A nanobody against a DUF493 domain-containing protein from Chlorobiales

Target sequence: MKDISFDRLQARLDEEKYPSPFVFKFIAPLERVNDVIKIFNPSPVTTKSSRNGNYISVTAELEMHSSSEIISIYRAASAIDGVILL

Starting nanobody: QVQLVESGGGLVQAGGSLRLSCAASGRTFDILTMAWFRQAPGKEREFVAAVDIVGNILYADSVKGRFTISRDNAKNTVFLQMNSLKPEDTAVYYCAASTGFGPSIEFFGADYWGQGTQVTVSS

Computed backbone of the complex, before any changes:
Amino acid sequence: MKDISFDRLQARLDEEKYPSPFVFKFIAPLERVNDVIKIFNPSPVTTKSSRNGNYISVTAELEMHSSSEIISIYRAASAIDGVILL
Amino acid sequence: QVQLVESGGGLVQAGGSLRLSCAASGRTFDILTMAWFRQAPGKEREFVAAVDIVGNILYADSVKGRFTISRDNAKNTVFLQMNSLKPEDTAVYYCAASTGFGPSIEFFGADYWGQGTQVTVSS
């Protein structure tokens, strides 16, 4: 089921040239933000809190070498409860 | 490249329900994260709900349990079912979409916005 959704995203990403910088942005509940940051370790991330502080956006720019590498990051993030892929 | 058109707003008494629709036109609805925002007069636009490309959902605390977001990829439409409406829900409701490629570092950087639909909840 989830593989079909990523198939269309991967087809779009296959149109890009690699290696290429790619910007990831995920929204995470406060209690899960460290799990999201770990996906990117040791690469730095930028975080920003929602007005109430209950949610954190995590933004990371990484050099990606293939669409499959990008999809593996999206898949890891989507497995974390409450995370929204942007 | 993507156009969003909201509908379903109106006047309703407190405790009532409304269902908002957002029709998307353009090439790739099913790879967009879809969201609803709202803005009351004199206030900042605020997040209401989002559904991402794999079906994960996020609600603002103020609407959790009362509002339900859903998407129908076959119809290129996202919905907001609003139950147990309160006067403080009065606002213009905006449909929004993100492609995940946007450079914005704002909390919820949407790439596309609709023109909005008015919801008025009377006491």

The site spans a helical patch of the target (Phe6, Arg8, Leu9, Arg12, Leu13), several strands (Phe22, Lys25, Ile27, Tyr55) and the C-terminal tail, Val83 to Leu86. The nanobody starts with CDR1 against the helix, CDR2 along the tail and CDR3 over the strands. Numbering is sequential along each chain, not by an antibody scheme. All structures and binding effects here are computed, not measured.

1. D52S/G100L. The binder's Asp52 packs on target Ile84 and Leu85 and hydrogen-bonds to the Leu85 backbone; Gly100 grazes target Val23, Tyr74 and Leu86. Set against the starting design, this mutant is predicted to be a far weaker binder. It has no reliable pose, so neither substitution can be singled out, and both are dropped.

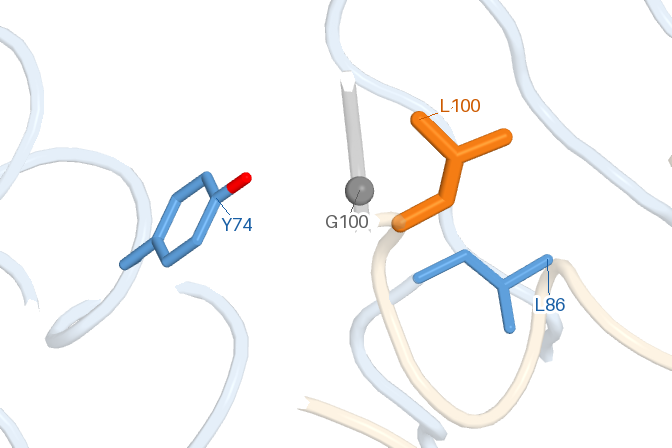
G100L laid onto the earlier pose near target Tyr74 and Leu86, with the old side chain gray, the new one orange and target residues blue. Throughout, dashed lines are the polar contacts of just the one model drawn; the text counts only contacts that most of the models share.

2. F29E. Phe29, in CDR1, makes no consistent contact. The mutant is predicted to bind more avidly than the starting design and becomes the current lead. Glu29 only brushes target Arg8 and Arg12, but an acid plausibly suits that basic patch. The binder's Asp30 shifts its salt bridge from Arg8 to Arg12, and its Leu32 and Ser98 gain packing, although its Glu44 loses a salt bridge to target Arg51.

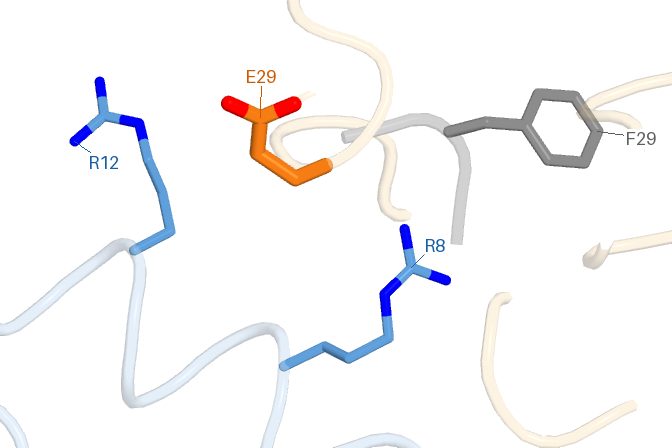
F29E near target Arg8 and Arg12, with the old binder laid onto the new pose.

3. E29W. Glu29 sits at the edge of those target arginines. With this substitution, the interaction is expected to be disfavoured. Trp29 merely grazes Arg8, and the binder's Phe101 loses target Glu16. Apparently an aromatic ring cannot replace the charge.

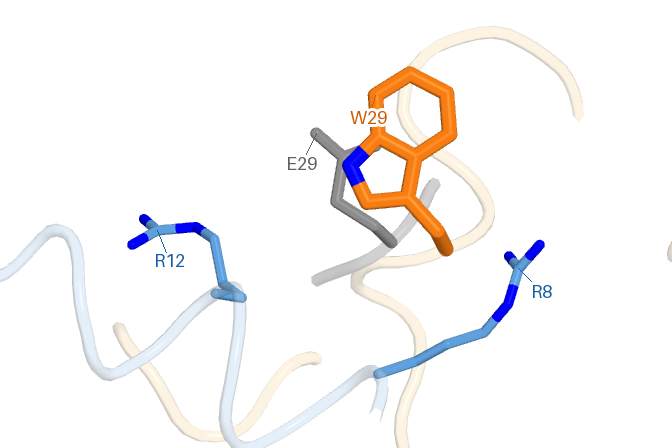
E29W near target Arg8 and Arg12.

4. I53L/G100L. In the current lead, Ile53 packs on target Ser5 and makes a backbone hydrogen bond to it; Gly100 skims target Phe22, Val23, Tyr74 and Leu86. The modelled mutant seems to bind far more strongly, and both substitutions are kept. Leu53 retains the hydrogen bond and reaches target Leu9, while Leu100 packs on Leu9, Leu13 and Phe22. Burying this hydrophobic patch probably explains the gain, though the pair shares the credit. Since Leu100 is accommodated here, D52S becomes the likelier culprit in mutant 1.

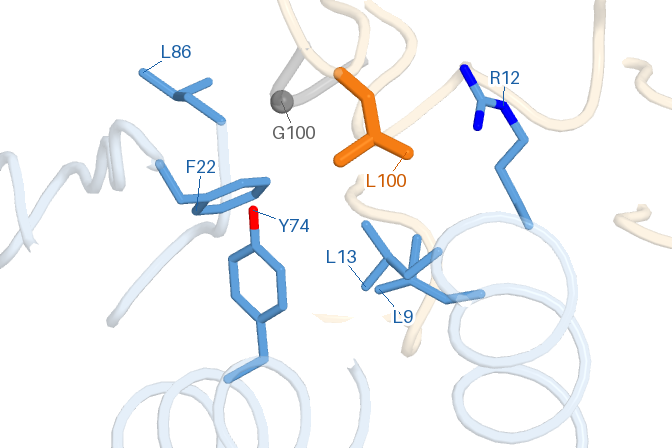
G100L among target Leu9, Arg12, Leu13, Phe22, Tyr74 and Leu86.

5. L58A. Leu58, in CDR2, rests on target Tyr55 and Ile84. The mutant complex is predicted to be far looser than the current lead's. No dependable pose emerges, suggesting that a methyl group leaves an important hydrophobic contact unfilled.

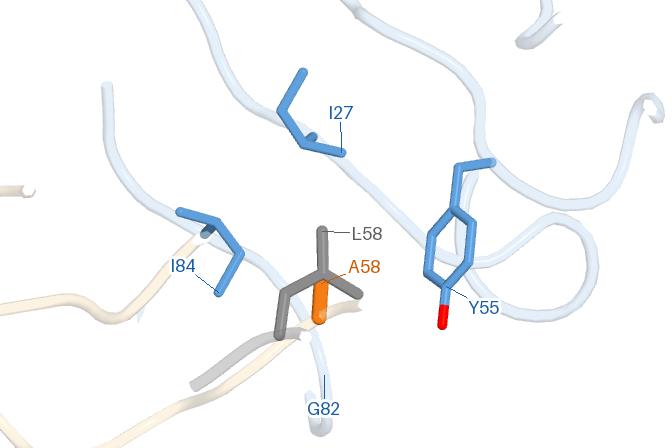
L58A near target Ile27, Tyr55, Gly82 and Ile84.

6. L58V. The same leucine, on target Tyr55 and Ile84, becomes valine. This binder is a far weaker predicted hit than the current lead. Val58 still touches both residues, but the binder's Leu53, Val54 and Gly102 lose contacts. Hydrophobicity alone seems insufficient; leucine's reach and shape may be what seats the nanobody.

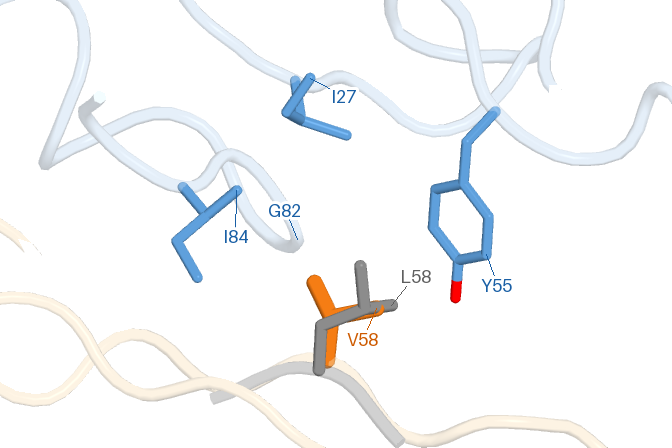
L58V near target Ile27, Tyr55, Gly82 and Ile84.

7. I105S/F108W. Neither CDR3 residue holds a steady contact in the current lead. The mutant is computed to be a stronger binder and is carried forward. Trp108 packs on target Ile27, Ser105 brushes target Lys48, and the binder's Phe107 gains packing on that lysine. The larger ring may bridge a gap to the strands while serine removes idle hydrophobic surface, but their effects are not separated.

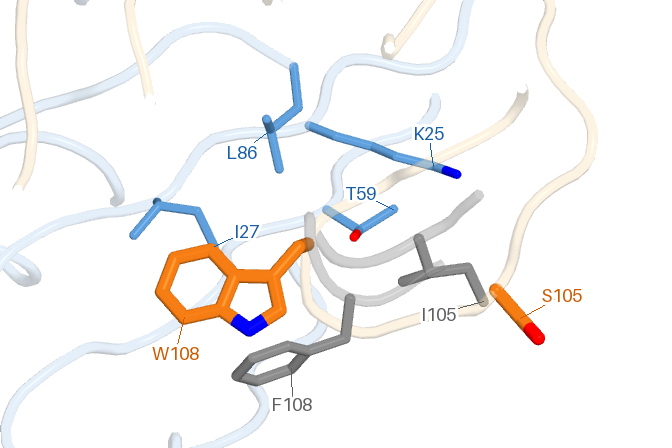
F108W and I105S with target Lys25, Ile27, Thr59 and Leu86.

8. Y59F. The binder's Tyr59 just brushes target Tyr55. The mutant is expected to bind about as well as the current lead, which stays. Phe59 makes the same glancing contact, so the hydroxyl appears dispensable.

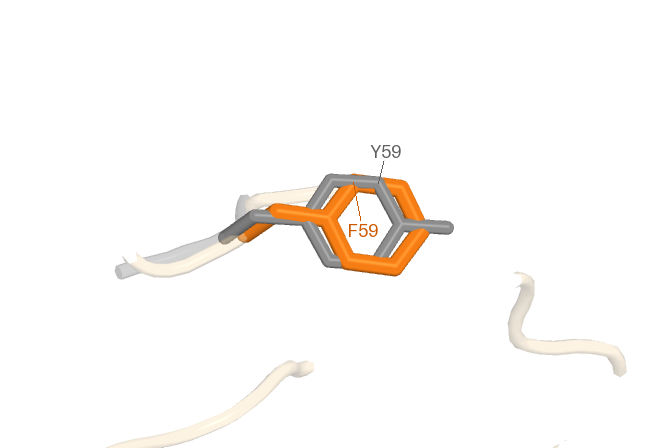
Y59F, with no target residue close enough to draw.

9. L53A/L100W. Both leucines pack on target Leu9; Leu53 also bonds to Ser5, and Leu100 covers Leu13 and Phe22. Binding is predicted to be disfavoured. Trp100 adds target Arg12 and Tyr74 to its neighbours, but Ala53 scarcely touches Ser5, and the binder's Asn56 loses its bonds to the target backbone at Ser78 and Val83. Either substitution could be unsettling CDR2.

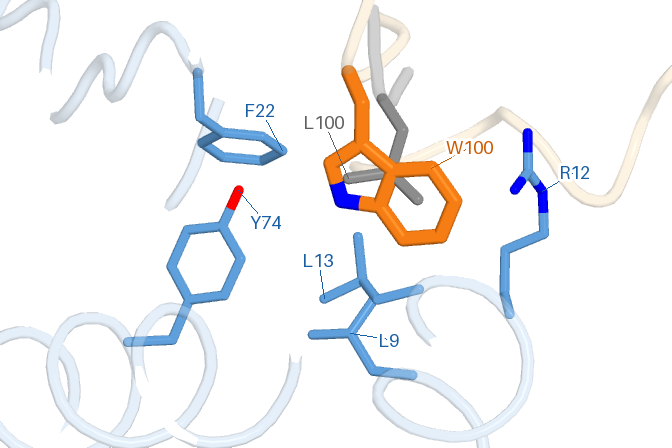
L100W among target Leu9, Arg12, Leu13, Phe22 and Tyr74.

10. L53V/G55Y. Leu53 contacts target Ser5 and Leu9, while Gly55 has no regular partner. The modelled mutant seems to bind about as strongly as the current lead and is not adopted. Val53 keeps the backbone bond but loses Leu9, and Tyr55 of the binder only grazes Ser5. That Leu9 contact may be expendable, or offset by new packing of the binder's Val54 on Ser5.

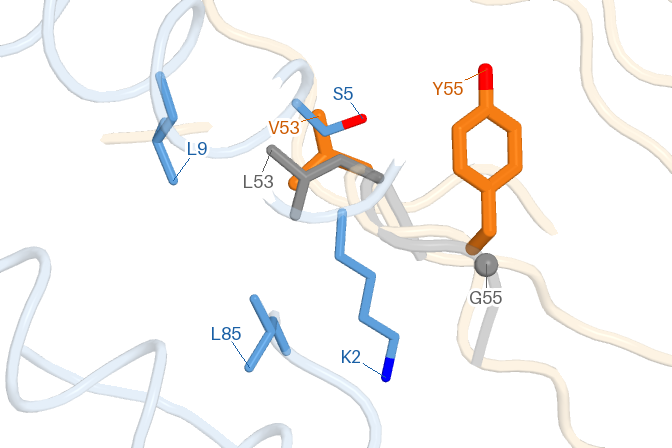
L53V and G55Y near target Lys2, Ser5, Leu9 and Leu85.

11. E29Y/D30G. Glu29 lies near target Arg12, and Asp30 forms a salt bridge with it. The mutant complex is computed to be looser than the current lead's. Tyr29 packs on Arg12 and hydrogen-bonds to target Glu15, while Gly30 merely skims Leu9. The new contacts probably cannot repay the loss of both acids and of the backbone bond from binder Ser104 to target Lys25.

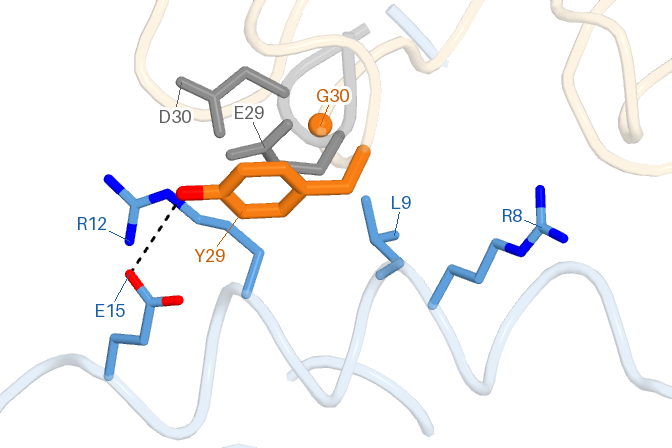
E29Y and D30G near target Arg8, Leu9, Arg12 and Glu15.

12. D30L/F101V. Asp30 pairs with target Arg12, and Phe101 packs on target Glu16 and Phe22. The result is a weaker predicted hit. Leu30 lies against Arg12 without balancing its charge, and Val101 only brushes that arginine. The lost salt bridge, the lost aromatic packing or both could be responsible.

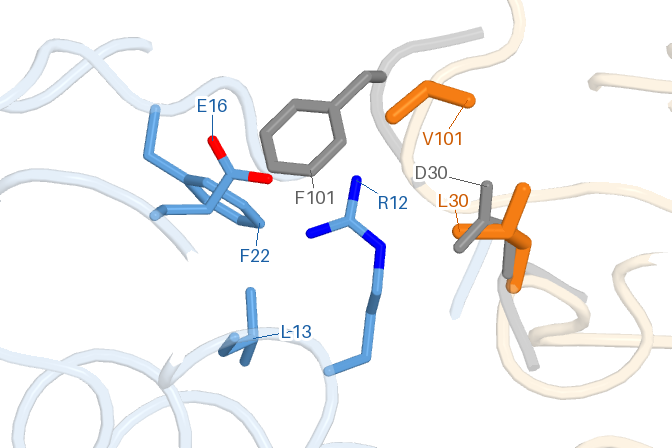
F101V and D30L near target Arg12, Leu13, Glu16 and Phe22.

13. T33L/F107R. Thr33 hydrogen-bonds to the target's Leu85 backbone and packs on Leu86; Phe107 lies across target Ile27, Lys48 to Ser50 and Tyr55 to Ser57. Against the current lead, the mutant is computed to be a weaker binder. Leu33 packs on the tail but has no hydroxyl for the bond. Arg107 abandons the ring's broad footprint and just grazes target Arg51, perhaps repelled by this basic region.

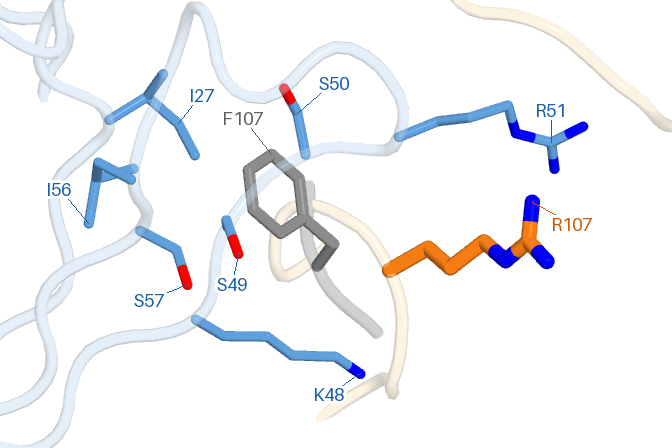
F107R with target Ile27, Lys48, Ser49, Ser50, Arg51, Ile56 and Ser57.

14. R27D/L53S. The binder's Arg27 sits near the like-charged target Arg12, and Leu53 contacts target Ser5 and Leu9. The mutant is predicted to bind less avidly than the current lead. Asp27 finds no partner, and Ser53 keeps only the backbone bond. As with Ala53, the binder's Asn56 loses its bonds to the target backbone, hinting that a very small residue at 53 lets CDR2 shift.

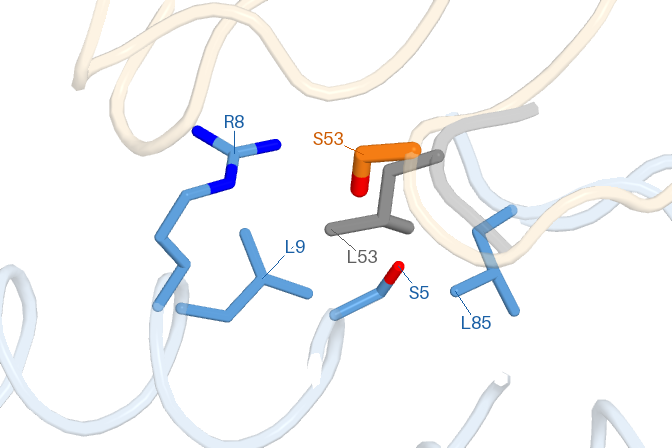
L53S near target Ser5, Arg8, Leu9 and Leu85.

15. L100Y/G102D. Leu100 covers target Leu9, Leu13 and Phe22; Gly102 has no lasting contact. The interaction is expected to be strongly disfavoured. Neither new residue engages the target steadily. Size alone is a poor explanation, since Trp100 stayed on the patch; tyrosine's hydroxyl may suit it badly, or Asp102 may distort the loop.

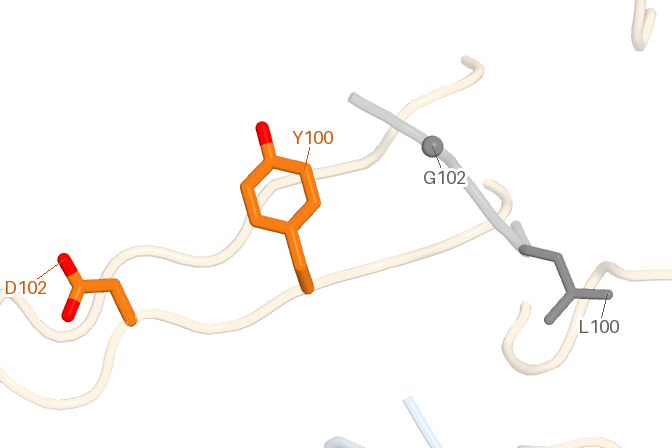
L100Y and G102D, with the old binder laid onto the new pose and no target residue close enough to draw.

16. E29S/D52F. Glu29 brushes target Arg12, while Asp52 packs on target Leu85 and bonds to its backbone. The modelled mutant seems to bind far less strongly. Ser29 stays near Arg12, without the charge, and Phe52 packs on Ile84 and Leu85, without the hydrogen bond. Together with mutant 1, this suggests that Asp52 is an anchor, although it is never changed alone.

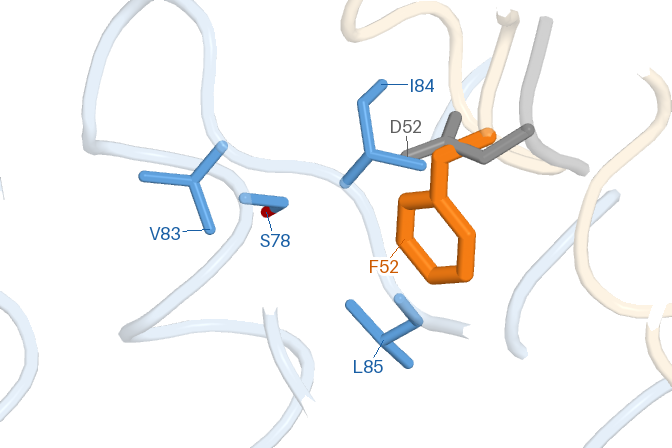
D52F near target Ser78, Val83, Ile84 and Leu85.

17. I57T. The binder's Ile57 lightly touches target Ile84. The complex is predicted to be about the same in strength, and the current lead stays. Thr57 makes the same marginal contact, as might be expected of a similarly shaped residue at the rim.

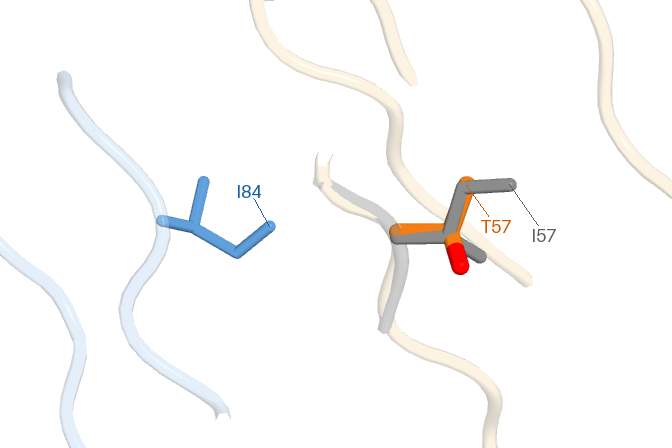
I57T beside target Ile84.

The best design overall is mutant 7, carrying F29E/I53L/G100L/I105S/F108W. Its interface is modelled with confidence, and it is predicted to bind far better than the starting nanobody.

Final sequence: QVQLVESGGGLVQAGGSLRLSCAASGRTEDILTMAWFRQAPGKEREFVAAVDLVGNILYADSVKGRFTISRDNAKNTVFLQMNSLKPEDTAVYYCAASTLFGPSSEFWGADYWGQGTQVTVSS

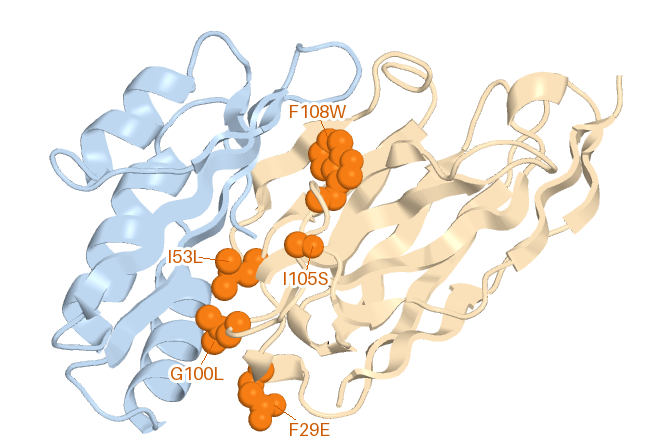
The final complex, target pale blue and binder pale orange, with side chains that differ from the start as orange spheres.

For this target, the predictions favor hydrophobic anchors of the right shape, supported by polar contacts. The clearest need is binder Leu58 on target Tyr55 and Ile84, where even valine is costly. They also favor Leu100 on the target's Leu9, Leu13 and Phe22 patch, a medium aliphatic residue at 53, and aromatic rings at 101, 107 and 108, although this evidence comes from paired substitutions. Acids at binder positions 29 and 30 suit target Arg12, while Asp52, Thr33 and Asn56 hydrogen-bond to the backbone of the target's tail. Binder positions 57 and 59 tolerate conservative changes. The predictions argue against shortening the anchors, putting a positive charge at 107, or trading a salt bridge or backbone hydrogen bond for extra bulk.